The target is a Clostridium protein containing a type IV restriction endonuclease Mrr domain. Its binding site spans a helix, neighbouring strands and their loops, with a mix of charged, polar and hydrophobic side chains.

Target sequence: MNNLFHKSCFIGQKTEFYKMKLKKVSINEISDNITKSCWNYNIQYEMILKDSHTLLIDLIGKEKEILLKYHKKDIITKNDYEGFINYLENYEIERGIYITTGFFEKHIYDNLHKKVKKIDVKKFIKNQPNIDKLSFLQYLP

Starting antibody Fv: VH: QVQLVQSGAEVKKPGASVKVSCKAFGYTFTVYFMHWVRQAPGQGLEWVGWISPYTGKTRYAQKFQGRVTMTRDTSISTAYMELSRLRSDDTAVYYCARQDLGTSFAFGSWGQGTMVTVSS VL: DIQMTQSPSSVSASVGDRVTIACQASQYVNNEVNWYQQRPGKAPQLLIYAASRLQSGVPSRFSGSGSGTDFTLTINSLQPEDFATYYCQQIYLHPTTFGGGTKLEIK

Here is the predicted structure of the unmutated complex.
Amino acid sequence: MNNLFHKSCFIGQKTEFYKMKLKKVSINEISDNITKSCWNYNIQYEMILKDSHTLLIDLIGKEKEILLKYHKKDIITKNDYEGFINYLENYEIERGIYITTGFFEKHIYDNLHKKVKKIDVKKFIKNQPNIDKLSFLQYLP
Amino acid sequence: QVQLVQSGAEVKKPGASVKVSCKAFGYTFTVYFMHWVRQAPGQGLEWVGWISPYTGKTRYAQKFQGRVTMTRDTSISTAYMELSRLRSDDTAVYYCARQDLGTSFAFGSWGQGTMVTVSS
Amino acid sequence: DIQMTQSPSSVSASVGDRVTIACQASQYVNNEVNWYQQRPGKAPQLLIYAASRLQSGVPSRFSGSGSGTDFTLTINSLQPEDFATYYCQQIYLHPTTFGGGTKLEIK
Repeated sequence: MNNLFHKSCFIGQKTEFYKMKLKKVSINEISDNITKSCWNYNIQYEMILKDSHTLLIDLIGKEKEILLKYHKKDIITKNDYEGFINYLENYEIERGIYITTGFFEKHIYDNLHKKVKKIDVKKFIKNQPNIDKLSFLQYLP
Repeated sequence: QVQLVQSGAEVKKPGASVKVSCKAFGYTFTVYFMHWVRQAPGQGLEWVGWISPYTGKTRYAQKFQGRVTMTRDTSISTAYMELSRLRSDDTAVYYCARQDLGTSFAFGSWGQGTMVTVSS
Repeated sequence: DIQMTQSPSSVSASVGDRVTIACQASQYVNNEVNWYQQRPGKAPQLLIYAASRLQSGVPSRFSGSGSGTDFTLTINSLQPEDFATYYCQQIYLHPTTFGGGTKLEIK
């Protein structure tokens, strides 16, 4: 029964547990998960940037194109977000998904010309039916 | 059976432009990305860029950005690559290659190549 | 960009020999490496995709292996028609890049 979960689940405690598990997942593992899904579903992609804390991948479907960022960082700043918007502009992509293992700084306003979905760690975990088997299928175009 | 047939050899002077064509047979042209790859005499393979025949979107290697334009005409299943402001080191065989789908994304079908010679 | 380093740059071998060609990526590319054969004066032809998968119509004496950064193409029981230049390619990170090639010469 989920009563134990409710009793111990101040949002911060559950979030910290999942943040700890996500810290152990490397960017290479995230990249492999996404690209395997792309292969299985015939989604063309280009990996634009990848380092120890970040990946940036262009997902190119038949009808829509999505620039996806996965960023291992506790707080996404306004500068981080504007950097992502600049990539959307430079690559002429209309839709973006910005996923973080942390949270977005307050007062990051949406861009009127670009459709960006911000996914903080709480929303990311909520979208994962099994935290030990991450899925990116819902984010594919 | 997939076949890519390219236009004939070209001889150009420095500063000119060249436009190479690649006509596709045996498959649905709009489904598969078309790549362009060049090979200078005695050298290896160099990626130039790709075009999506469905949307017309392109992406070029940085080296060619500003000098290359890739287009397509879906009514005749033909892709084009135009290279401008030619110089002698653009002398190469230019290949079109179709990107496969599924787990490979490999270039499973290639055109026969188009020799472009740039000389004074 | 990911650099693909092939070794050796050339190799001489006899019919019936086993030949191994190596390709090393400058960073992780999972299994997203392809191998091409190019005979003199011809377009490249796909041999191996996804590091180890044999393209339809390619003789079973060809095989590929590797993941991560280190990849090999192996030709068992070398035949005269295998005289060619071989290229690896990574398709993992933009821009796609090719190795410098390995020229296989028959003794």

All structures and binding outcomes here came from computational prediction, not measurement. Residues are numbered sequentially along each chain, not by an antibody scheme, and "the parent" means the best design at that point.

## Candidate 1: heavy-chain 31

Mutating heavy-chain valine 31 to aspartate, in CDR-H1, gave a better predicted binder than the starting design. Valine had made no lasting contact, whereas aspartate formed a salt bridge with target Lys62. That charge pairing probably explained the gain, and this candidate became the parent.

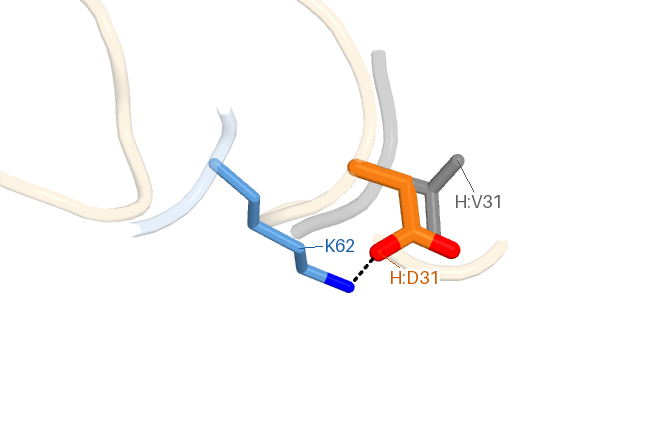
Heavy-chain valine 31 (gray) to aspartate (orange), with target Lys62 (blue). Throughout, dashed lines are the polar contacts of just the one model drawn; the text goes by what most predictions agree on, which may be fewer bonds.

## Candidate 2: heavy-chain 102

Changing heavy-chain glycine 102 to aspartate, in CDR-H3, left predicted binding about the same. The glycine backbone had hydrogen-bonded to target Asn42, while aspartate found no regular partner, suggesting that the bond contributed little. The parent was kept.

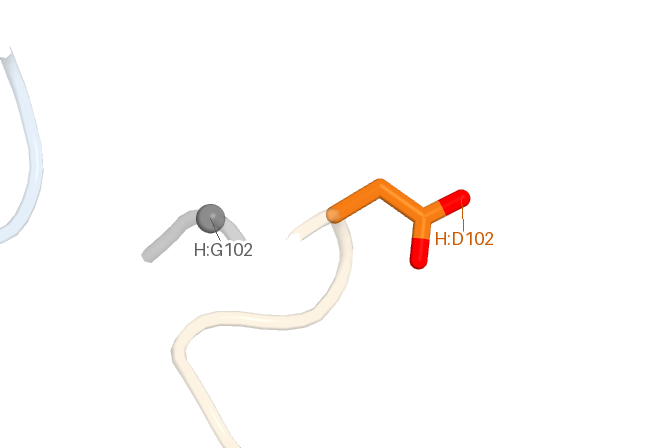
Heavy-chain glycine 102 to aspartate, with the parent overlaid on the new pose.

## Candidate 3: heavy-chain 31 and 102

Together, heavy-chain aspartate 31 to serine and glycine 102 to alanine were predicted to impair binding, and were dropped. Serine only grazed target Lys62, and alanine lost the backbone bond to target Asn42. Since that bond had seemed dispensable in candidate 2, the missing salt bridge was the likelier cause, though neither mutation was tested alone.

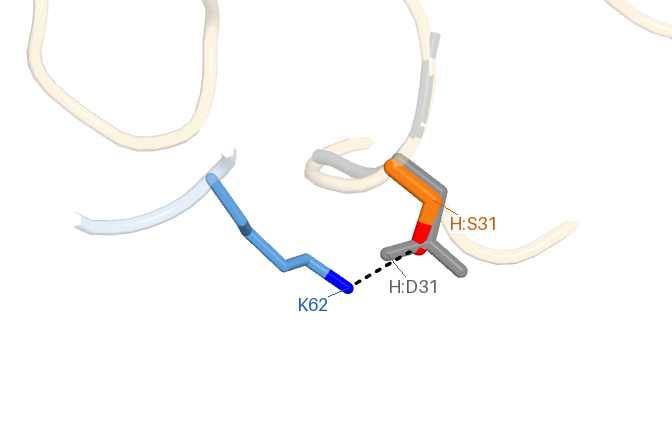
Heavy-chain aspartate 31 to serine, beside target Lys62.

## Candidate 4: heavy-chain 57

Heavy-chain lysine 57 to isoleucine, in CDR-H2, made a much poorer predicted binder. Lysine had formed a salt bridge with target Glu65 and a hydrogen bond to the backbone of target Tyr91. Isoleucine can make neither, which may explain why the antibody could no longer be placed reliably. Lysine stayed.

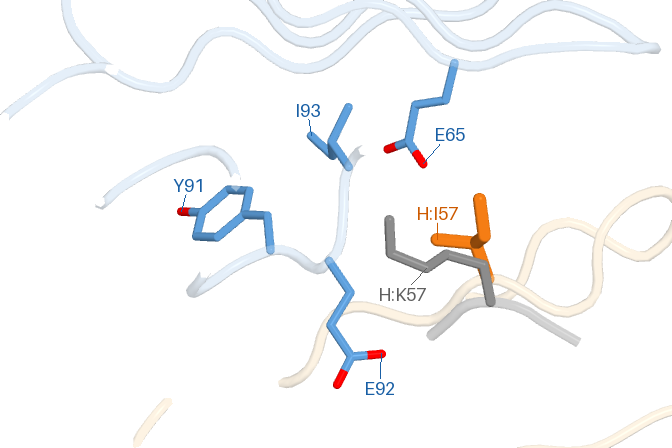
Heavy-chain lysine 57 to isoleucine, with target Glu65, Tyr91, Glu92 and Ile93.

## Candidate 5: heavy-chain 50

Mutating heavy-chain tryptophan 50 to proline, also in CDR-H2, was predicted to impair binding severely. Tryptophan had hydrogen-bonded to target Glu46 and rested against target Ile60. Proline lacks both the broad ring and its hydrogen-bond donor, and may also have distorted the backbone. The resulting pose was uncertain, and the parent stood.

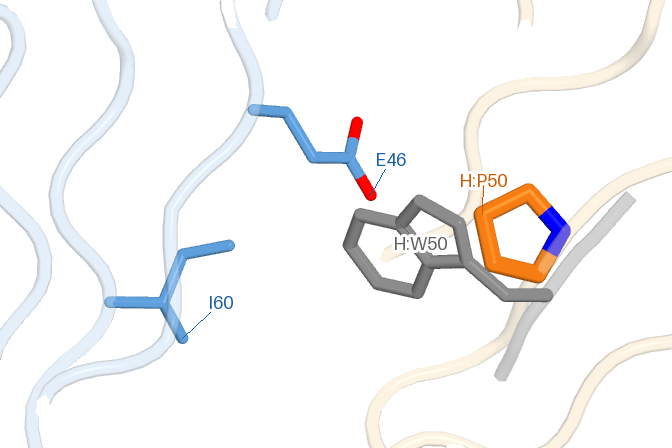
Heavy-chain tryptophan 50 to proline, with target Glu46 and Ile60.

## Candidate 6: heavy-chain 101, light-chain 93

Combining heavy-chain leucine 101 to arginine with light-chain leucine 93 to proline produced a far poorer predicted binder, so neither was kept. The CDR-H3 leucine had only brushed target Asn42, while the CDR-L3 leucine had lain against target Met47 and Leu49. Losing that hydrophobic contact was a plausible cause, but with paired mutations and no trustworthy pose, blame could not be assigned.

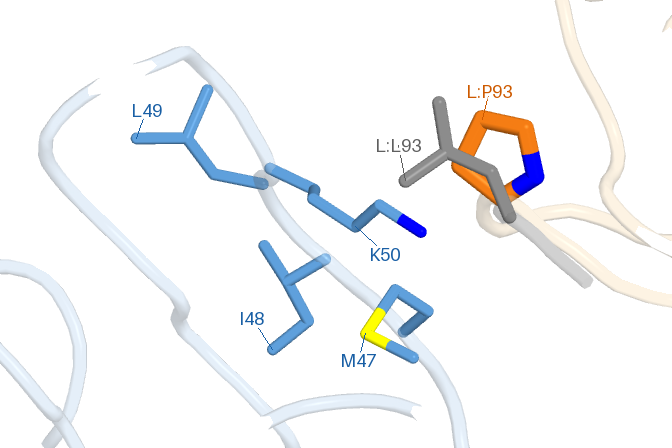
Light-chain leucine 93 to proline, with target Met47, Ile48, Leu49 and Lys50.

## Candidate 7: heavy-chain 52

Heavy-chain serine 52 to aspartate, in CDR-H2, was predicted to improve binding and joined heavy-chain Asp31 in the parent. Neither serine nor aspartate consistently touched the target, and nearby heavy-chain Tyr54 lost its contacts with target Lys62 and Glu63. The contacts did not explain this gain.

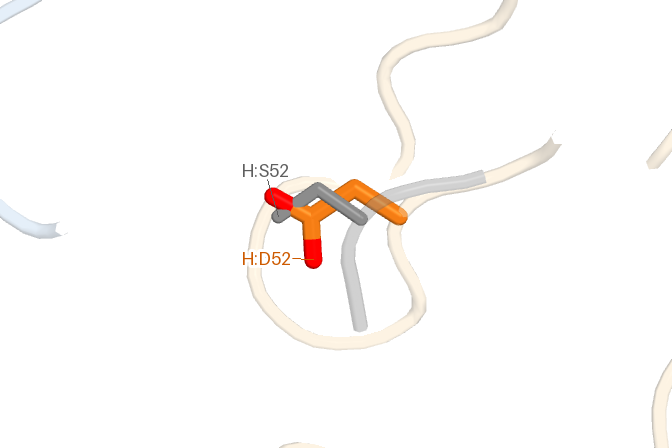
A close view of heavy-chain serine 52 to aspartate.

## Candidate 8: heavy-chain 59, light-chain 93

With heavy-chain arginine 59 to lysine and light-chain leucine 93 to phenylalanine, the antibody was a much poorer predicted binder. In CDR-H2, lysine preserved the salt bridges to target Glu46 and Asp58 but lost arginine's contact with target Tyr91. Phenylalanine still met target Met47 but traded Leu49 for Lys50. Heavy-chain Lys57 also lost its hydrogen bonds to the target backbone. Conserving charge and hydrophobicity was apparently insufficient when shape changed, and both mutations were discarded.

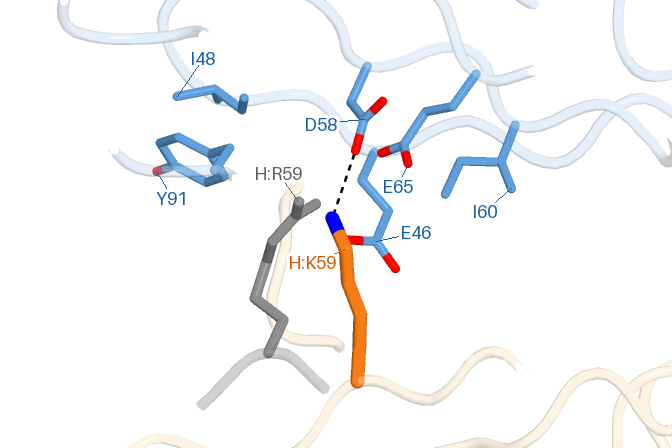
Heavy-chain arginine 59 to lysine, with target residues including Glu46, Asp58 and Tyr91.

## Candidate 9: heavy-chain 103, light-chain 28

Heavy-chain threonine 103 to glycine plus light-chain tyrosine 28 to valine was predicted to impair binding greatly. The CDR-H3 threonine had leaned on target Trp39, and the CDR-L1 tyrosine had covered target Asn28 and Asp32, hydrogen-bonding to the latter. Neither smaller replacement maintained contact, and other light-chain contacts with target Ser31, Asp32 and Tyr45 disappeared. Either mutation could have been responsible, and neither was retained.

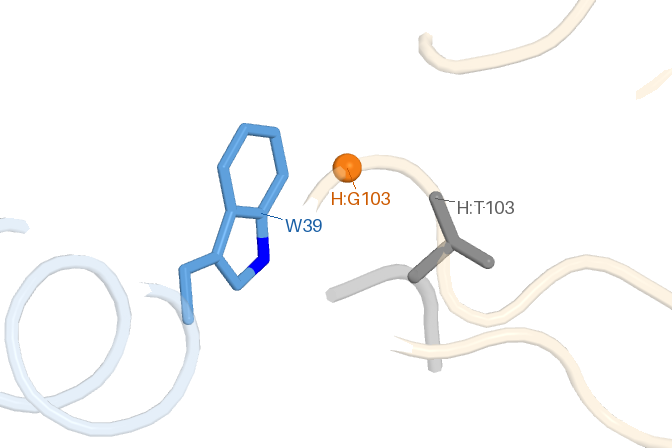
Heavy-chain threonine 103 to glycine near target Trp39, with the parent overlaid on the new pose.

## Candidate 10: heavy-chain 57, light-chain 92

Pairing heavy-chain lysine 57 to histidine with light-chain tyrosine 92 to asparagine gave a far poorer predicted binder in a different pose. Histidine touched target Ile48 and hydrogen-bonded to Tyr91, but the salt bridge to target Glu65 was gone. In CDR-L3, asparagine merely skimmed target Glu89, where tyrosine had engaged target Ser31 and Lys50. This fitted a need for positive charge at heavy-chain 57 without proving it. The parent remained.

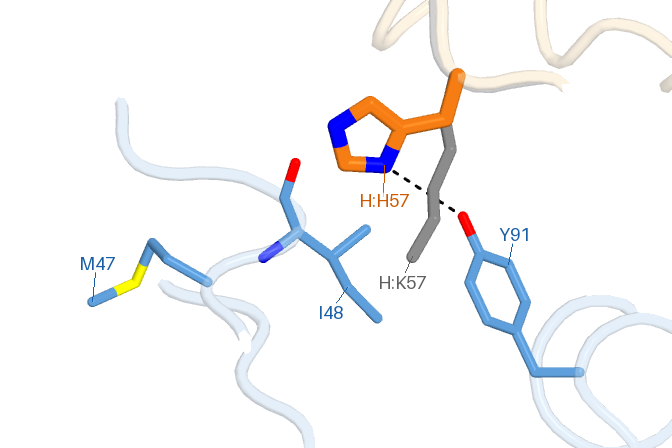
Heavy-chain lysine 57 to histidine near target Met47, Ile48 and Tyr91, with the parent overlaid on the new pose.

## Candidate 11: light-chain 92

Light-chain tyrosine 92 to leucine was predicted to impair binding and was not kept. Tyrosine had hydrogen-bonded to target Ser31 and lain against Lys50, whereas leucine made only glancing contacts with these and nearby target residues. The position seemed to suit a longer aromatic side chain with a polar tip.

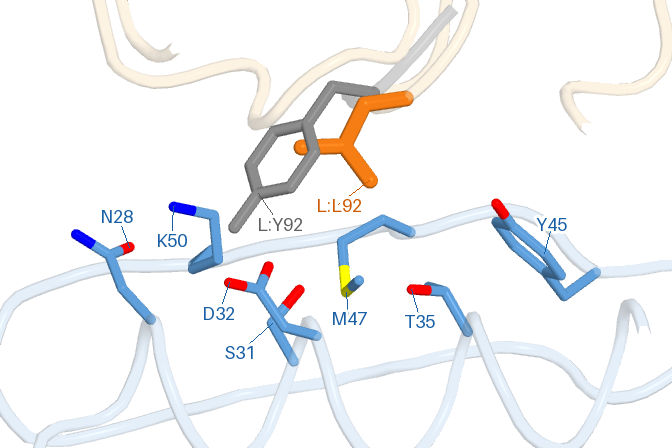
Light-chain tyrosine 92 to leucine, with target residues including Ser31, Thr35, Tyr45, Met47 and Lys50.

## Candidate 12: heavy-chain 105

Changing heavy-chain phenylalanine 105 to aspartate, in CDR-H3, yielded a much poorer predicted binder. In the parent, the ring had sat against target Glu46, while aspartate scarcely reached target Trp39, Gln44 and Tyr45. It probably left a gap and brought negative charge near an acidic residue. Phenylalanine was retained.

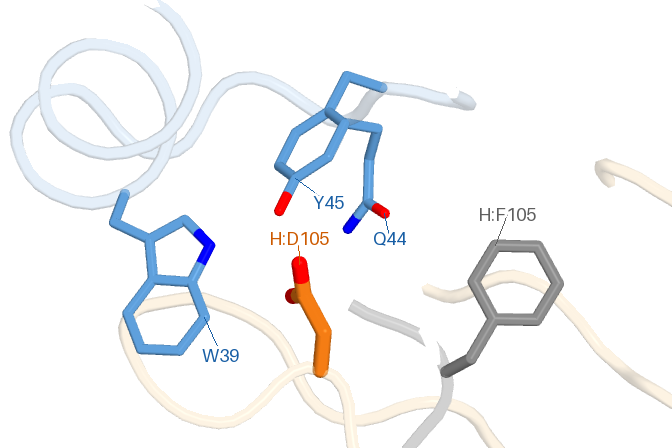
Heavy-chain phenylalanine 105 to aspartate near target Trp39, Gln44 and Tyr45, with the parent overlaid on the new pose.

## Candidate 13: light-chain 28

Light-chain tyrosine 28 to lysine was predicted to impair binding sharply, so tyrosine stayed. Although lysine might have paired with target Asp32, it settled on no partner, and tyrosine's contacts with target Asn28 and Asp32 were lost. This single mutation suggested that the ring and its hydrogen bond mattered more than opposite charge, consistent with candidate 9.

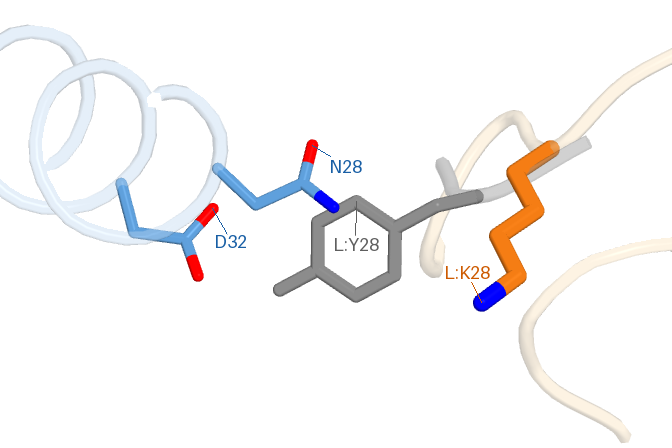
Light-chain tyrosine 28 to lysine, with target Asn28 and Asp32.

## Candidate 14: heavy-chain 102, light-chain 30

Heavy-chain glycine 102 to aspartate with light-chain asparagine 30 to serine made a much better predicted binder, and both were kept. In CDR-L1, asparagine had touched and hydrogen-bonded to target Asp32, whereas the smaller serine bonded to both Asp32 and Lys36, a helical turn apart. The new aspartate gave up glycine's faint contacts with target Trp39 and Asn42, and heavy-chain Tyr54 regained target Lys62 and Glu63. Candidate 2 pointed to serine as the likelier contributor, but it had a different parent, so a joint effect remained possible.

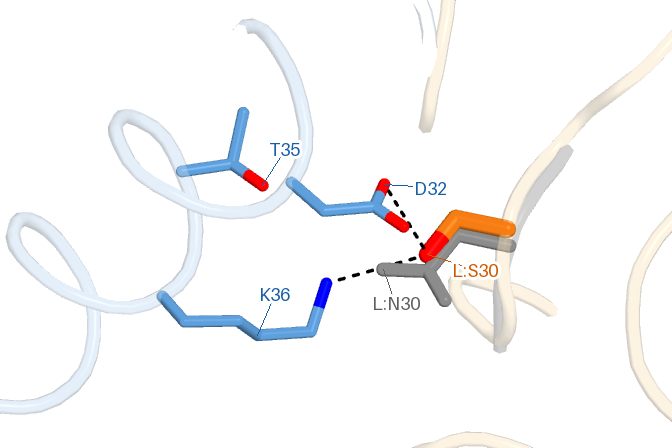
Light-chain asparagine 30 to serine, with target Asp32, Thr35 and Lys36.

## What the predictions favored

Candidate 14 was the best overall and a far better predicted binder than the starting design. It carried heavy-chain Asp31, Asp52 and Asp102, and light-chain Ser30.

Final sequence: VH: QVQLVQSGAEVKKPGASVKVSCKAFGYTFTDYFMHWVRQAPGQGLEWVGWIDPYTGKTRYAQKFQGRVTMTRDTSISTAYMELSRLRSDDTAVYYCARQDLDTSFAFGSWGQGTMVTVSS VL: DIQMTQSPSSVSASVGDRVTIACQASQYVSNEVNWYQQRPGKAPQLLIYAASRLQSGVPSRFSGSGSGTDFTLTINSLQPEDFATYYCQQIYLHPTTFGGGTKLEIK

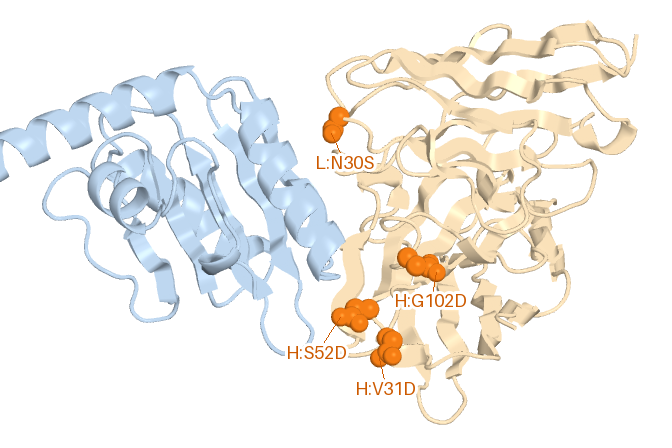
The final complex, with the target pale blue, the antibody pale orange and side chains differing from the start as orange spheres.

On the heavy chain, the predictions favored matched charges: Asp31 opposite target Lys62, Lys57 opposite target Glu65, and Arg59 opposite target Glu46 and Asp58. They also favored the large aromatics Trp50 and Phe105 against the target's strands and the region around its Trp39. Heavy-chain Asp52 helped for reasons the contacts did not reveal.

On the light chain, the preferred design met the target helix with hydrogen-bonding side chains: Tyr28 at target Asp32, Tyr92 at target Ser31, and a small Ser30 bridging target Asp32 and Lys36. Light-chain Leu93 supplied hydrophobic contact with target Met47 and Leu49.

The predictions argued against swapping those aromatics for non-aromatic residues, removing the charged partners or putting proline at contact positions. Even a conservative-looking pair of mutations fared badly, so shape deserved as much care as charge.